# Mutating a minibinder against a Hamiltosporidium putative PX domain-containing protein

Target sequence: MTNSDIFEISIQKHIYLPEKNCTVYEIVCITNSDHFEKCHSRVLRRYSEFRALHYKMKKDIPALPQFPSKCLNRLNYNVVQERHYMLNAYIKYLGELFFEKKNFNEKWAKCFVEFITNSEYKIK

Starting binder: KKKIKDIISRQGLKLLRQLFRSAGSGSSTASDFFDRIFDFLDAVEAGDDEKVKEKAEELAKVIKEIVREFADAFADADLSEEEFEELLKELAK

Structure prediction before any mutation:
């Protein structure tokens, strides 16, 4: 990533979905990088989708940030708030690594891009 | 499609980055900011000049609230509210 390039990513908010009885986290991204089709994205992901991403990342990345653990009280306010903070730090780290490594065709890098841009994407 | 870098001046890029980082706090004003900025960017990428002007005006209103609410975070910004509104209008065309 050059000094003139922008890549900013964050989890803006979390939303309780009654119909699925889960919390989803809204990932927002703005970028002028040519590695992305659009200059912005907004997607919703639940904890289990982040966990699937994490296990995919572990295959290729030896050192990853702390990832929030599974728990039975997943709808608890403190759990949701801690997950919001930890998952936000996690995806920001992946964004930094994505541009640092410059190996944009790696499996983890393609998976990361799909995860943050494509709301229909499911990790296999 | 237009790149955000190609349509935003250097000062506008700094201010957008500051707003993006400040708005990550989860306040209701921050939520409105993300809704308005993405509406604006959608209109720009669609090439809909009429909607770009409409969304730029809506975005400008939210930015005035953010600048007032997060004044300390924008202490390094050299742009006034009016100058930022004009920058958004330039991004419209």
């Amino acid at each position: 990533m050059t000094n003139s390039d922008i890549f900013e990513i964050s989890i803006q908010k979390h939303i309780y979905l009654p119909e699925k009885n889960c919390t989803v986290y809204e990932i927002v991204c703005i970028t002028n990088s040519d590695h992305f089709e659009k200059c912005h994205s907004r997607v919703l992901r639940r904890y289990s989708e982040f966990r699937a991403l994490h296990y995919k990342m572990k295959k290729d990345i030896p050192a990853l940030p702390q990832f929030p653990s599974k728990c039975l009280n997943r709808l608890n306010y403190n759990v949701v708030q801690e997950r919001h903070y930890m998952l936000n730090a996690y995806i920001k780290y992946l964004g930094e690594l994505f541009f640092e490594k410059k190996n944009f065709n790696e499996k983890w890098a393609k998976c990361f891009v799909e995860f943050i841009t494509n709301s229909e994407y499911k990790i296999k | 499609k237009k790149k955000i870098k190609d349509i935003i001046s250097r000062q506008g890029l700094k201010l957008l980055r500051q707003l993006f980082r400040s708005a990550g706090s989860g306040s209701s004003t921050a939520s409105d900011f993300f809704d308005r900025i993405f509406d604006f960017l959608d209109a720009v990428e669609a090439g809909d000049d009429e909607k770009v002007k409409e969304k730029a005006e809506e975005l400008a209103k939210v930015i005035k609230e953010i600048v007032r609410e997060f004044a300390d975070a924008f202490a390094d910004a050299d742009l006034s509210e009016e100058e930022f509104e004009e920058l958004l209008k330039e991004l419209a065309k």

All structures and binding effects described here were predicted by computer, not measured in a laboratory.

## Lys3→Arg + Lys5→Thr + Leu13→Val

In the binder's N-terminal loop, Lys3 formed a salt bridge with target Asp34, while Lys5 paired with target Asp5 and lay against Asn32. Leu13, in helix 1, touched target Ile6.

Predicted binding was stronger, and this mutant became the best design so far. Both salt bridges disappeared, but Thr5 hydrogen-bonded to target Asn32 and Val13 still met Ile6. Binder Ile8, Leu16 and Ile37 also gained contacts. Closer packing may have outweighed the lost charge pairs, though no single mutation can be credited.

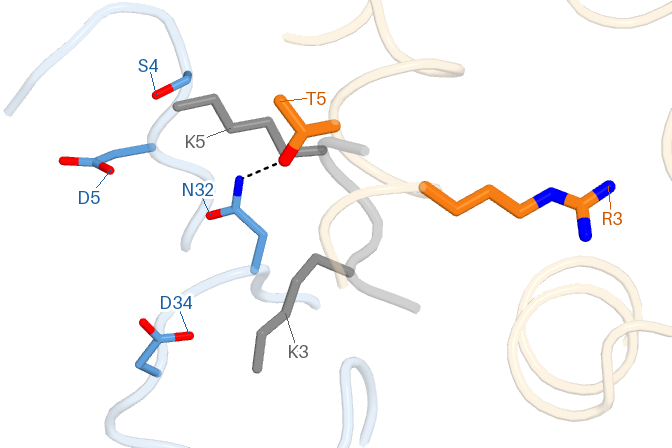
Lys5→Thr and Lys3→Arg near target Asp5, Asn32 and Asp34, with old side chains gray, new ones orange and target residues blue. These views use one predicted model apiece and draw its polar contacts as dashes; the text follows the consensus of the predictions, so the two can differ.

## Phe20→Tyr

Phe20, in binder helix 1, rested on the target's strands at Glu8, Ile9, Ser10, Val28 and Ile30.

The mutant was predicted to bind far worse, and no reliable complex emerged. Tyrosine adds only a hydroxyl, so this largely nonpolar patch probably lacks room or a hydrogen-bond partner for it.

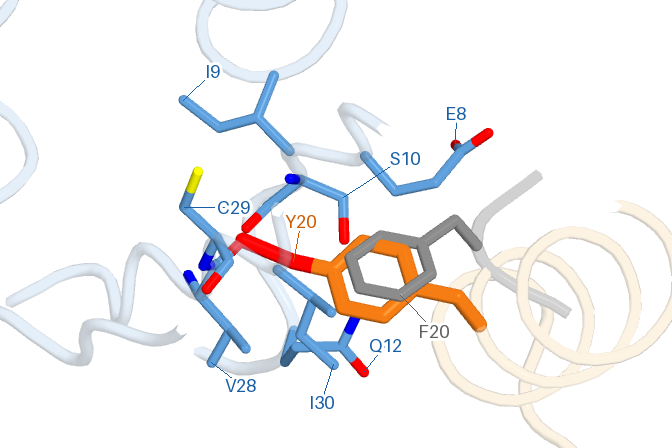
Phe20→Tyr beside target Glu8, Ile9, Ser10, Val28 and Ile30.

## Ile8→Thr + Phe38→Met + Leu41→Met

The binder's loop residue Ile8 touched target Ile6. In helix 2, Phe38 covered target Val28, Ile30 and His40 through Arg42, and Leu41 met Ile30, Cys39 and His40.

Predicted affinity decreased, and the binder's placement became uncertain. A polar threonine and flexible methionines may fit these surfaces less snugly, but their effects could not be separated.

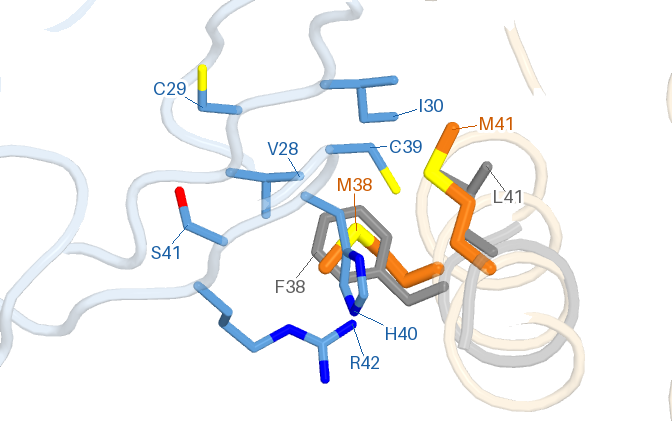
Phe38→Met and Leu41→Met near target Val28, Ile30, Cys39, His40 and Arg42.

## Ile8→Phe

Binder Ile8, which leaned on target Ile6, was next changed alone.

Predicted affinity increased, and Phe8 was carried forward. The ring met the same target residue, plausibly offering it a broader hydrophobic face.

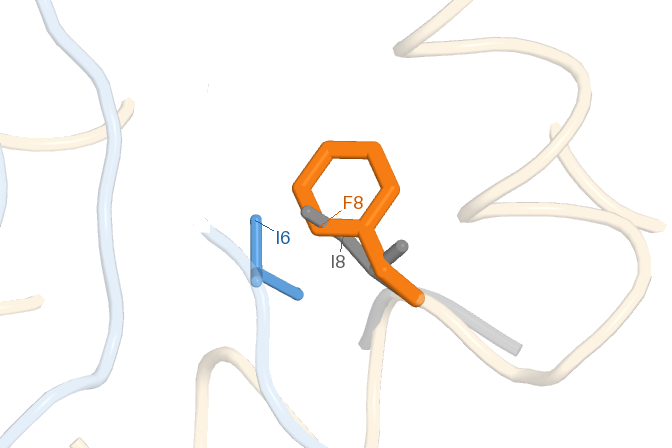
Ile8→Phe next to target Ile6.

## Ala23→Arg

Ala23, in binder helix 1, only grazed target Gln12.

This mutant was predicted to bind worse. Arg23 found no lasting partner, although the backbone of binder Phe20 gained a hydrogen bond to target Lys92. The long, charged side chain may have added bulk with nothing to pair with.

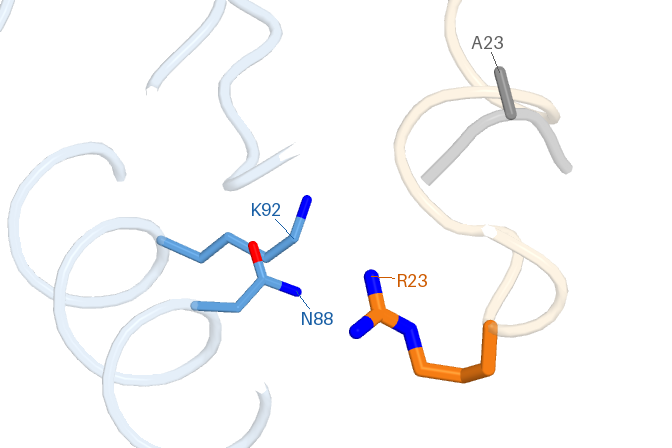
Ala23→Arg with target Asn88 and Lys92, the old binder overlaid on the new pose.

## Gly24→Ala

The neighboring binder residue, Gly24, also made only faint contact with target Gln12.

Predicted binding was much stronger, making this the best design so far. Ala24 merely brushed target Ser10 and Gln12, but the binder shifted. Its Arg3 formed a salt bridge with target Asp34 and its Asp35 with target Lys13, while its Phe34 left target Gln12, Val28 and Arg42. Alanine favors helices more than glycine does, so it may have steadied helix 1 in a better position.

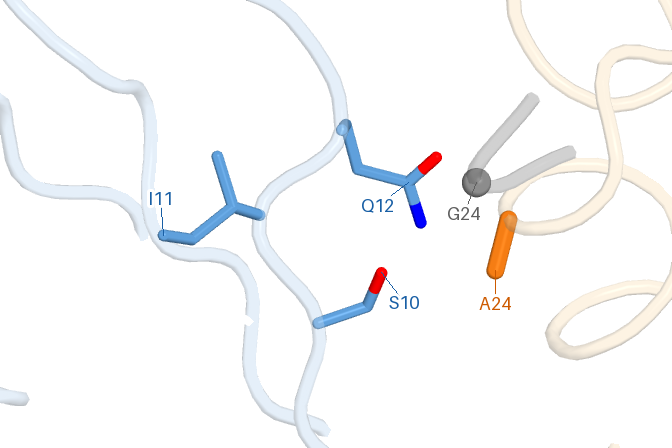
Gly24→Ala near target Ser10, Ile11 and Gln12.

## Lys1→Arg + Ile4→Tyr + Arg21→Asn

Binder Lys1 hydrogen-bonded to the backbone of target Phe36 and Glu37, and Ile4 touched target Cys39. Arg21, in helix 1, formed a salt bridge with target Glu8.

Predicted affinity fell sharply. Tyr4 still met Cys39, but Arg1 had no steady partner and Asn21 hardly reached Glu8. The binder moved, breaking the salt bridges from its Asp35 and Asp39 to target Lys13 and Arg42. Lost charge pairing was a likely contributor.

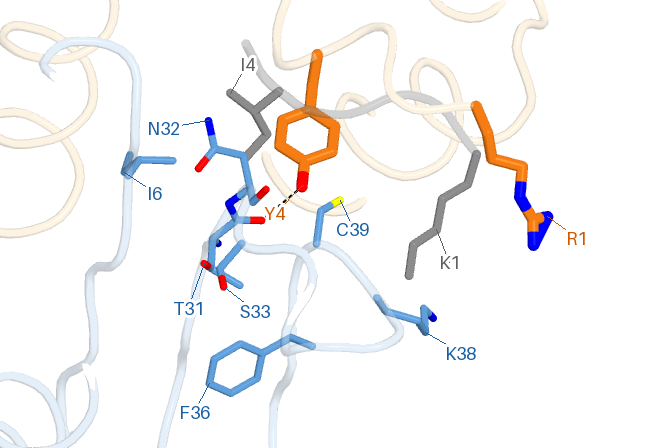
Ile4→Tyr and Lys1→Arg near target Asn32, Phe36, Lys38 and Cys39.

## Val13→Thr + Ala24→Met + Phe34→Tyr

Binder Val13 touched target Ile6, Ala24 brushed target Ser10 and Gln12, and Phe34 in helix 2 skimmed target Ile30.

The combination was predicted to bind much worse. Thr13 stayed on Ile6, Met24 pressed on Ser10, and Tyr34 reached target Gln12 and Val28. However, the binder shifted and its Arg3 and Arg17 lost salt bridges to target Asp34 and Glu8. The larger side chains may have pushed it out of position.

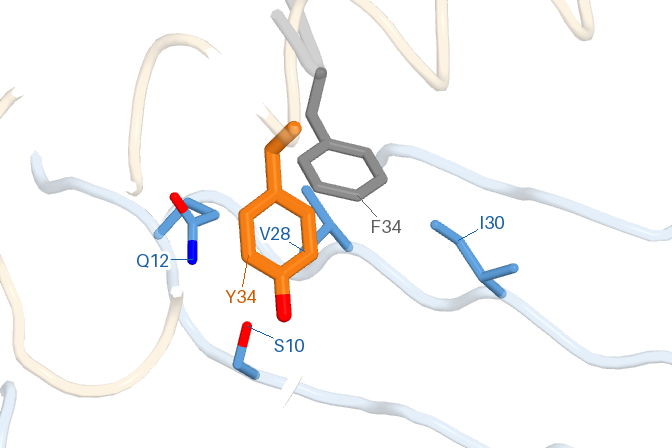
Phe34→Tyr near target Ser10, Gln12, Val28 and Ile30.

## Ile4→Val + Phe20→Val + Asp42→Ser

Binder Ile4 touched target Cys39, Phe20 covered the patch around target Val28 and Ile30, and Asp42 in helix 2 paired with target Arg42.

Predicted binding was far weaker, with no dependable pose. Valine probably could not fill the space left by Phe20, though the lost charge or shorter loop side chain could also have mattered.

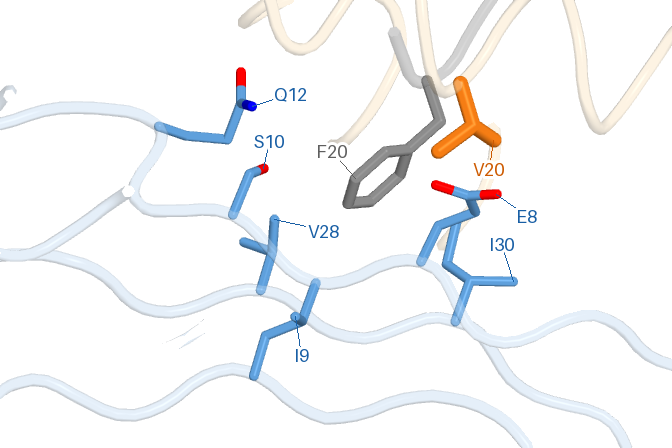
Phe20→Val beside target Glu8, Ile9, Ser10, Val28 and Ile30.

## Arg17→Ala

Arg17, in binder helix 1, formed a salt bridge with target Glu8 and a hydrogen bond to the backbone of target Asp5.

Predicted affinity dropped steeply. Ala17 touched target Ile6 and Glu8 but could make neither polar bond, and binder Asp35 lost its pairing with target Lys13. Arginine's reach and charge appeared to anchor this helix.

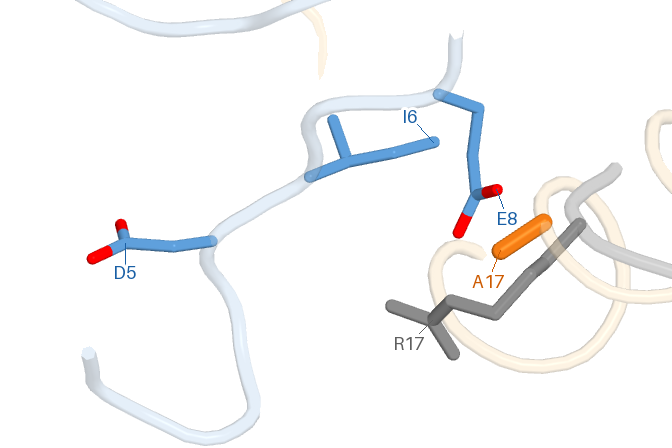
Arg17→Ala near target Asp5, Ile6 and Glu8.

## Arg21→Ser

One helical turn along, binder Arg21 also lay against target Glu8 in a salt bridge.

The mutant was predicted to bind far worse. Ser21 made no stable contact, and binder Ile4 left target Cys39. Like asparagine earlier, serine is short and neutral, which suggested that this position needs a long, positive side chain.

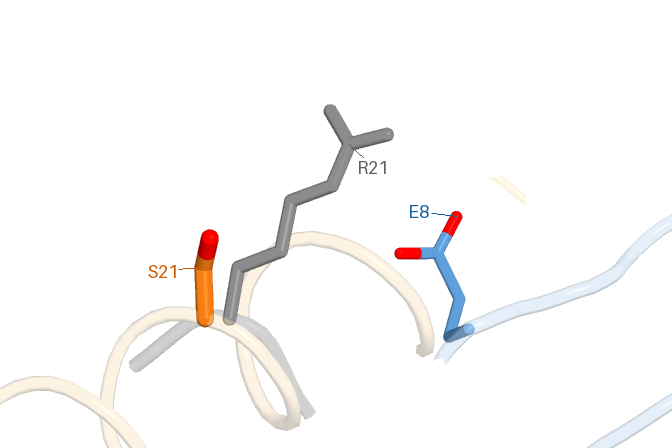
Arg21→Ser opposite target Glu8.

## Phe20→Gln

Binder Phe20 spanned target Glu8, Ile9, Ser10, Val28 and Ile30.

With glutamine there, predicted binding was much weaker and no convincing pose was found. Together with the tyrosine and valine mutants, this pointed to a site suited to a large, wholly nonpolar ring.

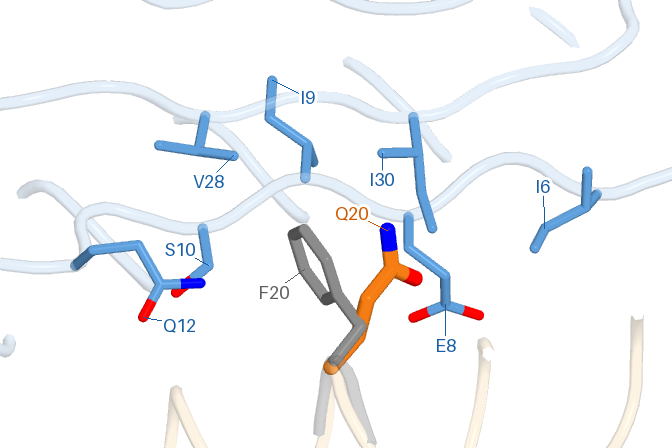
Phe20→Gln overlaid on the earlier design's pose, near target Glu8, Ile9, Ser10, Val28 and Ile30.

## Ile4→Leu

Ile4, in the binder's N-terminal loop, rested on target Cys39.

Predicted affinity rose, and this became the best design so far. Leu4 kept Cys39, reached target Thr31 and made a backbone hydrogen bond to target Asn32, while binder Lys1 gave up its hydrogen bonds. Leucine branches farther from the backbone than isoleucine, which may have let the loop settle against the strand.

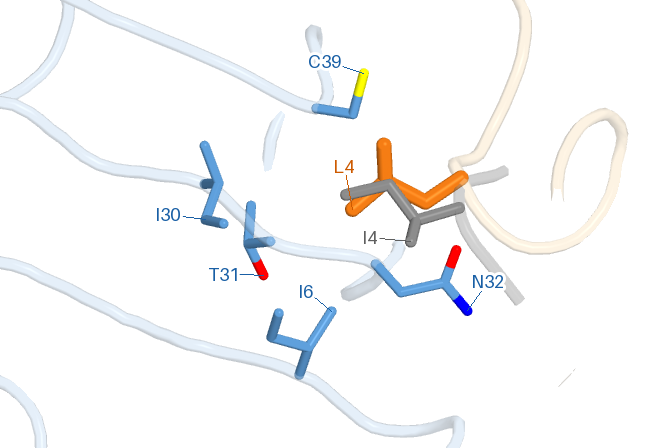
Ile4→Leu near target Thr31, Asn32 and Cys39.

## Lys1→Pro + Lys2→Leu + Arg17→Ala

Binder Lys1 touched target Glu37, and Lys2 grazed target Cys39. Arg17 contacted target Asn3 and Ile6 and paired with Glu8.

Predicted binding was far weaker. Pro1 scarcely reached Glu37, Leu2 settled on Cys39, and Ala17 retained only nonpolar contacts. Binder Asp35 and Asp39 lost their salt bridges. Because Arg17→Ala had been so costly alone, it was the likeliest cause.

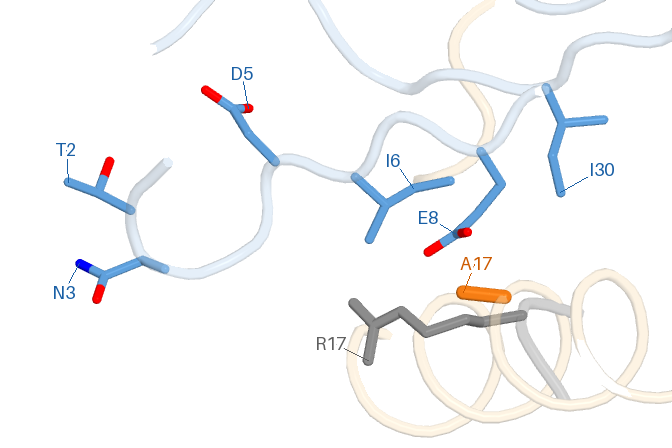
Arg17→Ala near target Asn3, Asp5, Ile6 and Glu8.

## Lys1→His + Thr5→Phe + Val13→Asn

Binder Lys1 lay on target Glu37, Thr5 hydrogen-bonded to target Asn32 through both backbone and side chain, and Val13 met target Ile6.

A large decrease in predicted affinity followed. His1 had no steady contact, Phe5 moved to target Thr31 and Cys39, and Asn13 traded Ile6 for target Ser4. Binder Leu4 lost its hold on Thr31 and Asn32, so the bulky ring may have displaced the loop.

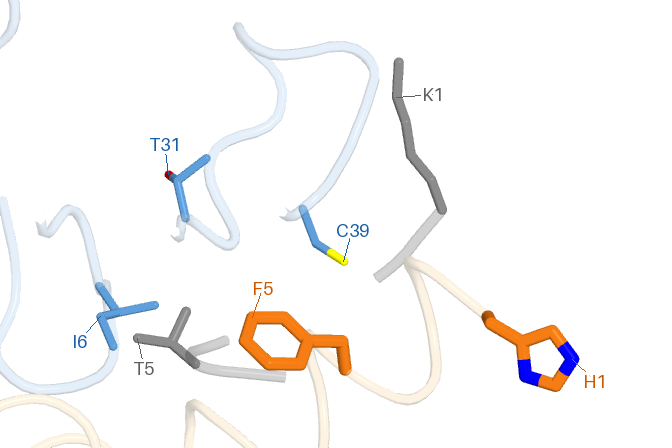
Thr5→Phe and Lys1→His with target Ile6, Thr31 and Cys39, the old binder overlaid on the new pose.

## Ser31→Asp

Ser31, in binder helix 2, had no lasting contact with the target.

The mutant was predicted to bind much worse. Asp31 gained a hydrogen bond to target Gln12 and a salt bridge with Lys13, but binder Lys1 and Leu4 lost contacts. The new bonds may have drawn the binder away from its loop anchor.

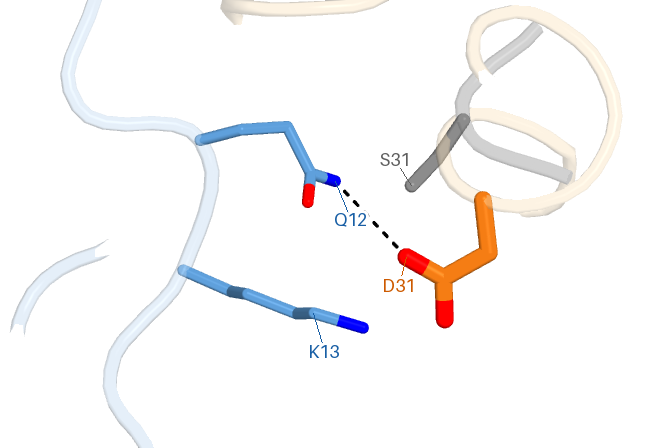
Ser31→Asp near target Gln12 and Lys13.

## Ala30→Ser

Ala30, also in binder helix 2, made no steady contact with the target.

Predicted affinity decreased greatly. Ser30 found no partner either, while binder Thr5 lost contacts with target Asn32 and binder Asp35 left target Lys13. Local contacts did not explain this, although serine may have weakened the helix.

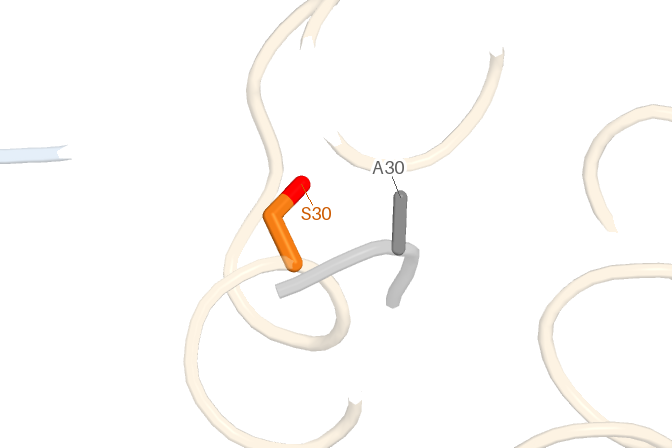
Ala30→Ser, with the old binder overlaid on the new pose and no target residue close enough to draw.

## Arg10→Glu

Arg10, in binder helix 1, lightly touched target Ser4.

Predicted binding was essentially unchanged, and the mutation was not kept. Glu10 only skimmed target Asn3 and Ser4, so charge seemed to matter little at this edge.

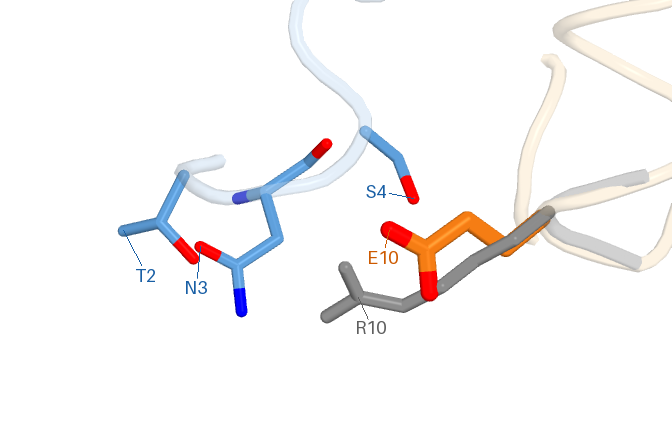
Arg10→Glu near target Thr2, Asn3 and Ser4.

## The final design

The best design overall was the Ile4→Leu mutant, carrying Lys3→Arg + Ile4→Leu + Lys5→Thr + Ile8→Phe + Leu13→Val + Gly24→Ala. It was predicted to bind far better than the starting binder, with a confidently modelled interface.

Final sequence: KKRLTDIFSRQGVKLLRQLFRSAASGSSTASDFFDRIFDFLDAVEAGDDEKVKEKAEELAKVIKEIVREFADAFADADLSEEEFEELLKELAK

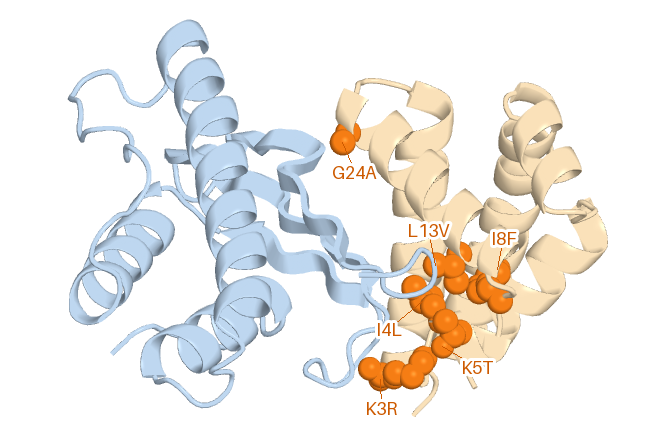
The final complex, with the target pale blue, the binder pale orange and side chains that differ from the start as orange spheres.

## What this target wants from a binder

The predictions favored a hydrophobic center, with binder Phe20 on the target's Val28 and Ile30 patch, and long, positive side chains at binder positions 17 and 21 facing target Glu8. In the loop, they favored Leu4 on target Thr31 and Cys39, a small hydrogen-bonding residue such as Thr5 at target Asn32, and phenylalanine at position 8. Alanine suited binder positions 23, 24 and 30.

Helix 2 placed Phe38 and Leu41 around target His40, and its Asp35, Asp39, Asp42 and Glu45 paired with target Lys13, Arg42 and Lys38, although none of these binder residues was mutated alone.

The predictions argued against polar or smaller replacements for binder Phe20, shortening either arginine at target Glu8, and adding charge at binder positions 23 or 31. New contacts did not guarantee stronger predicted binding, especially when established ones were lost elsewhere.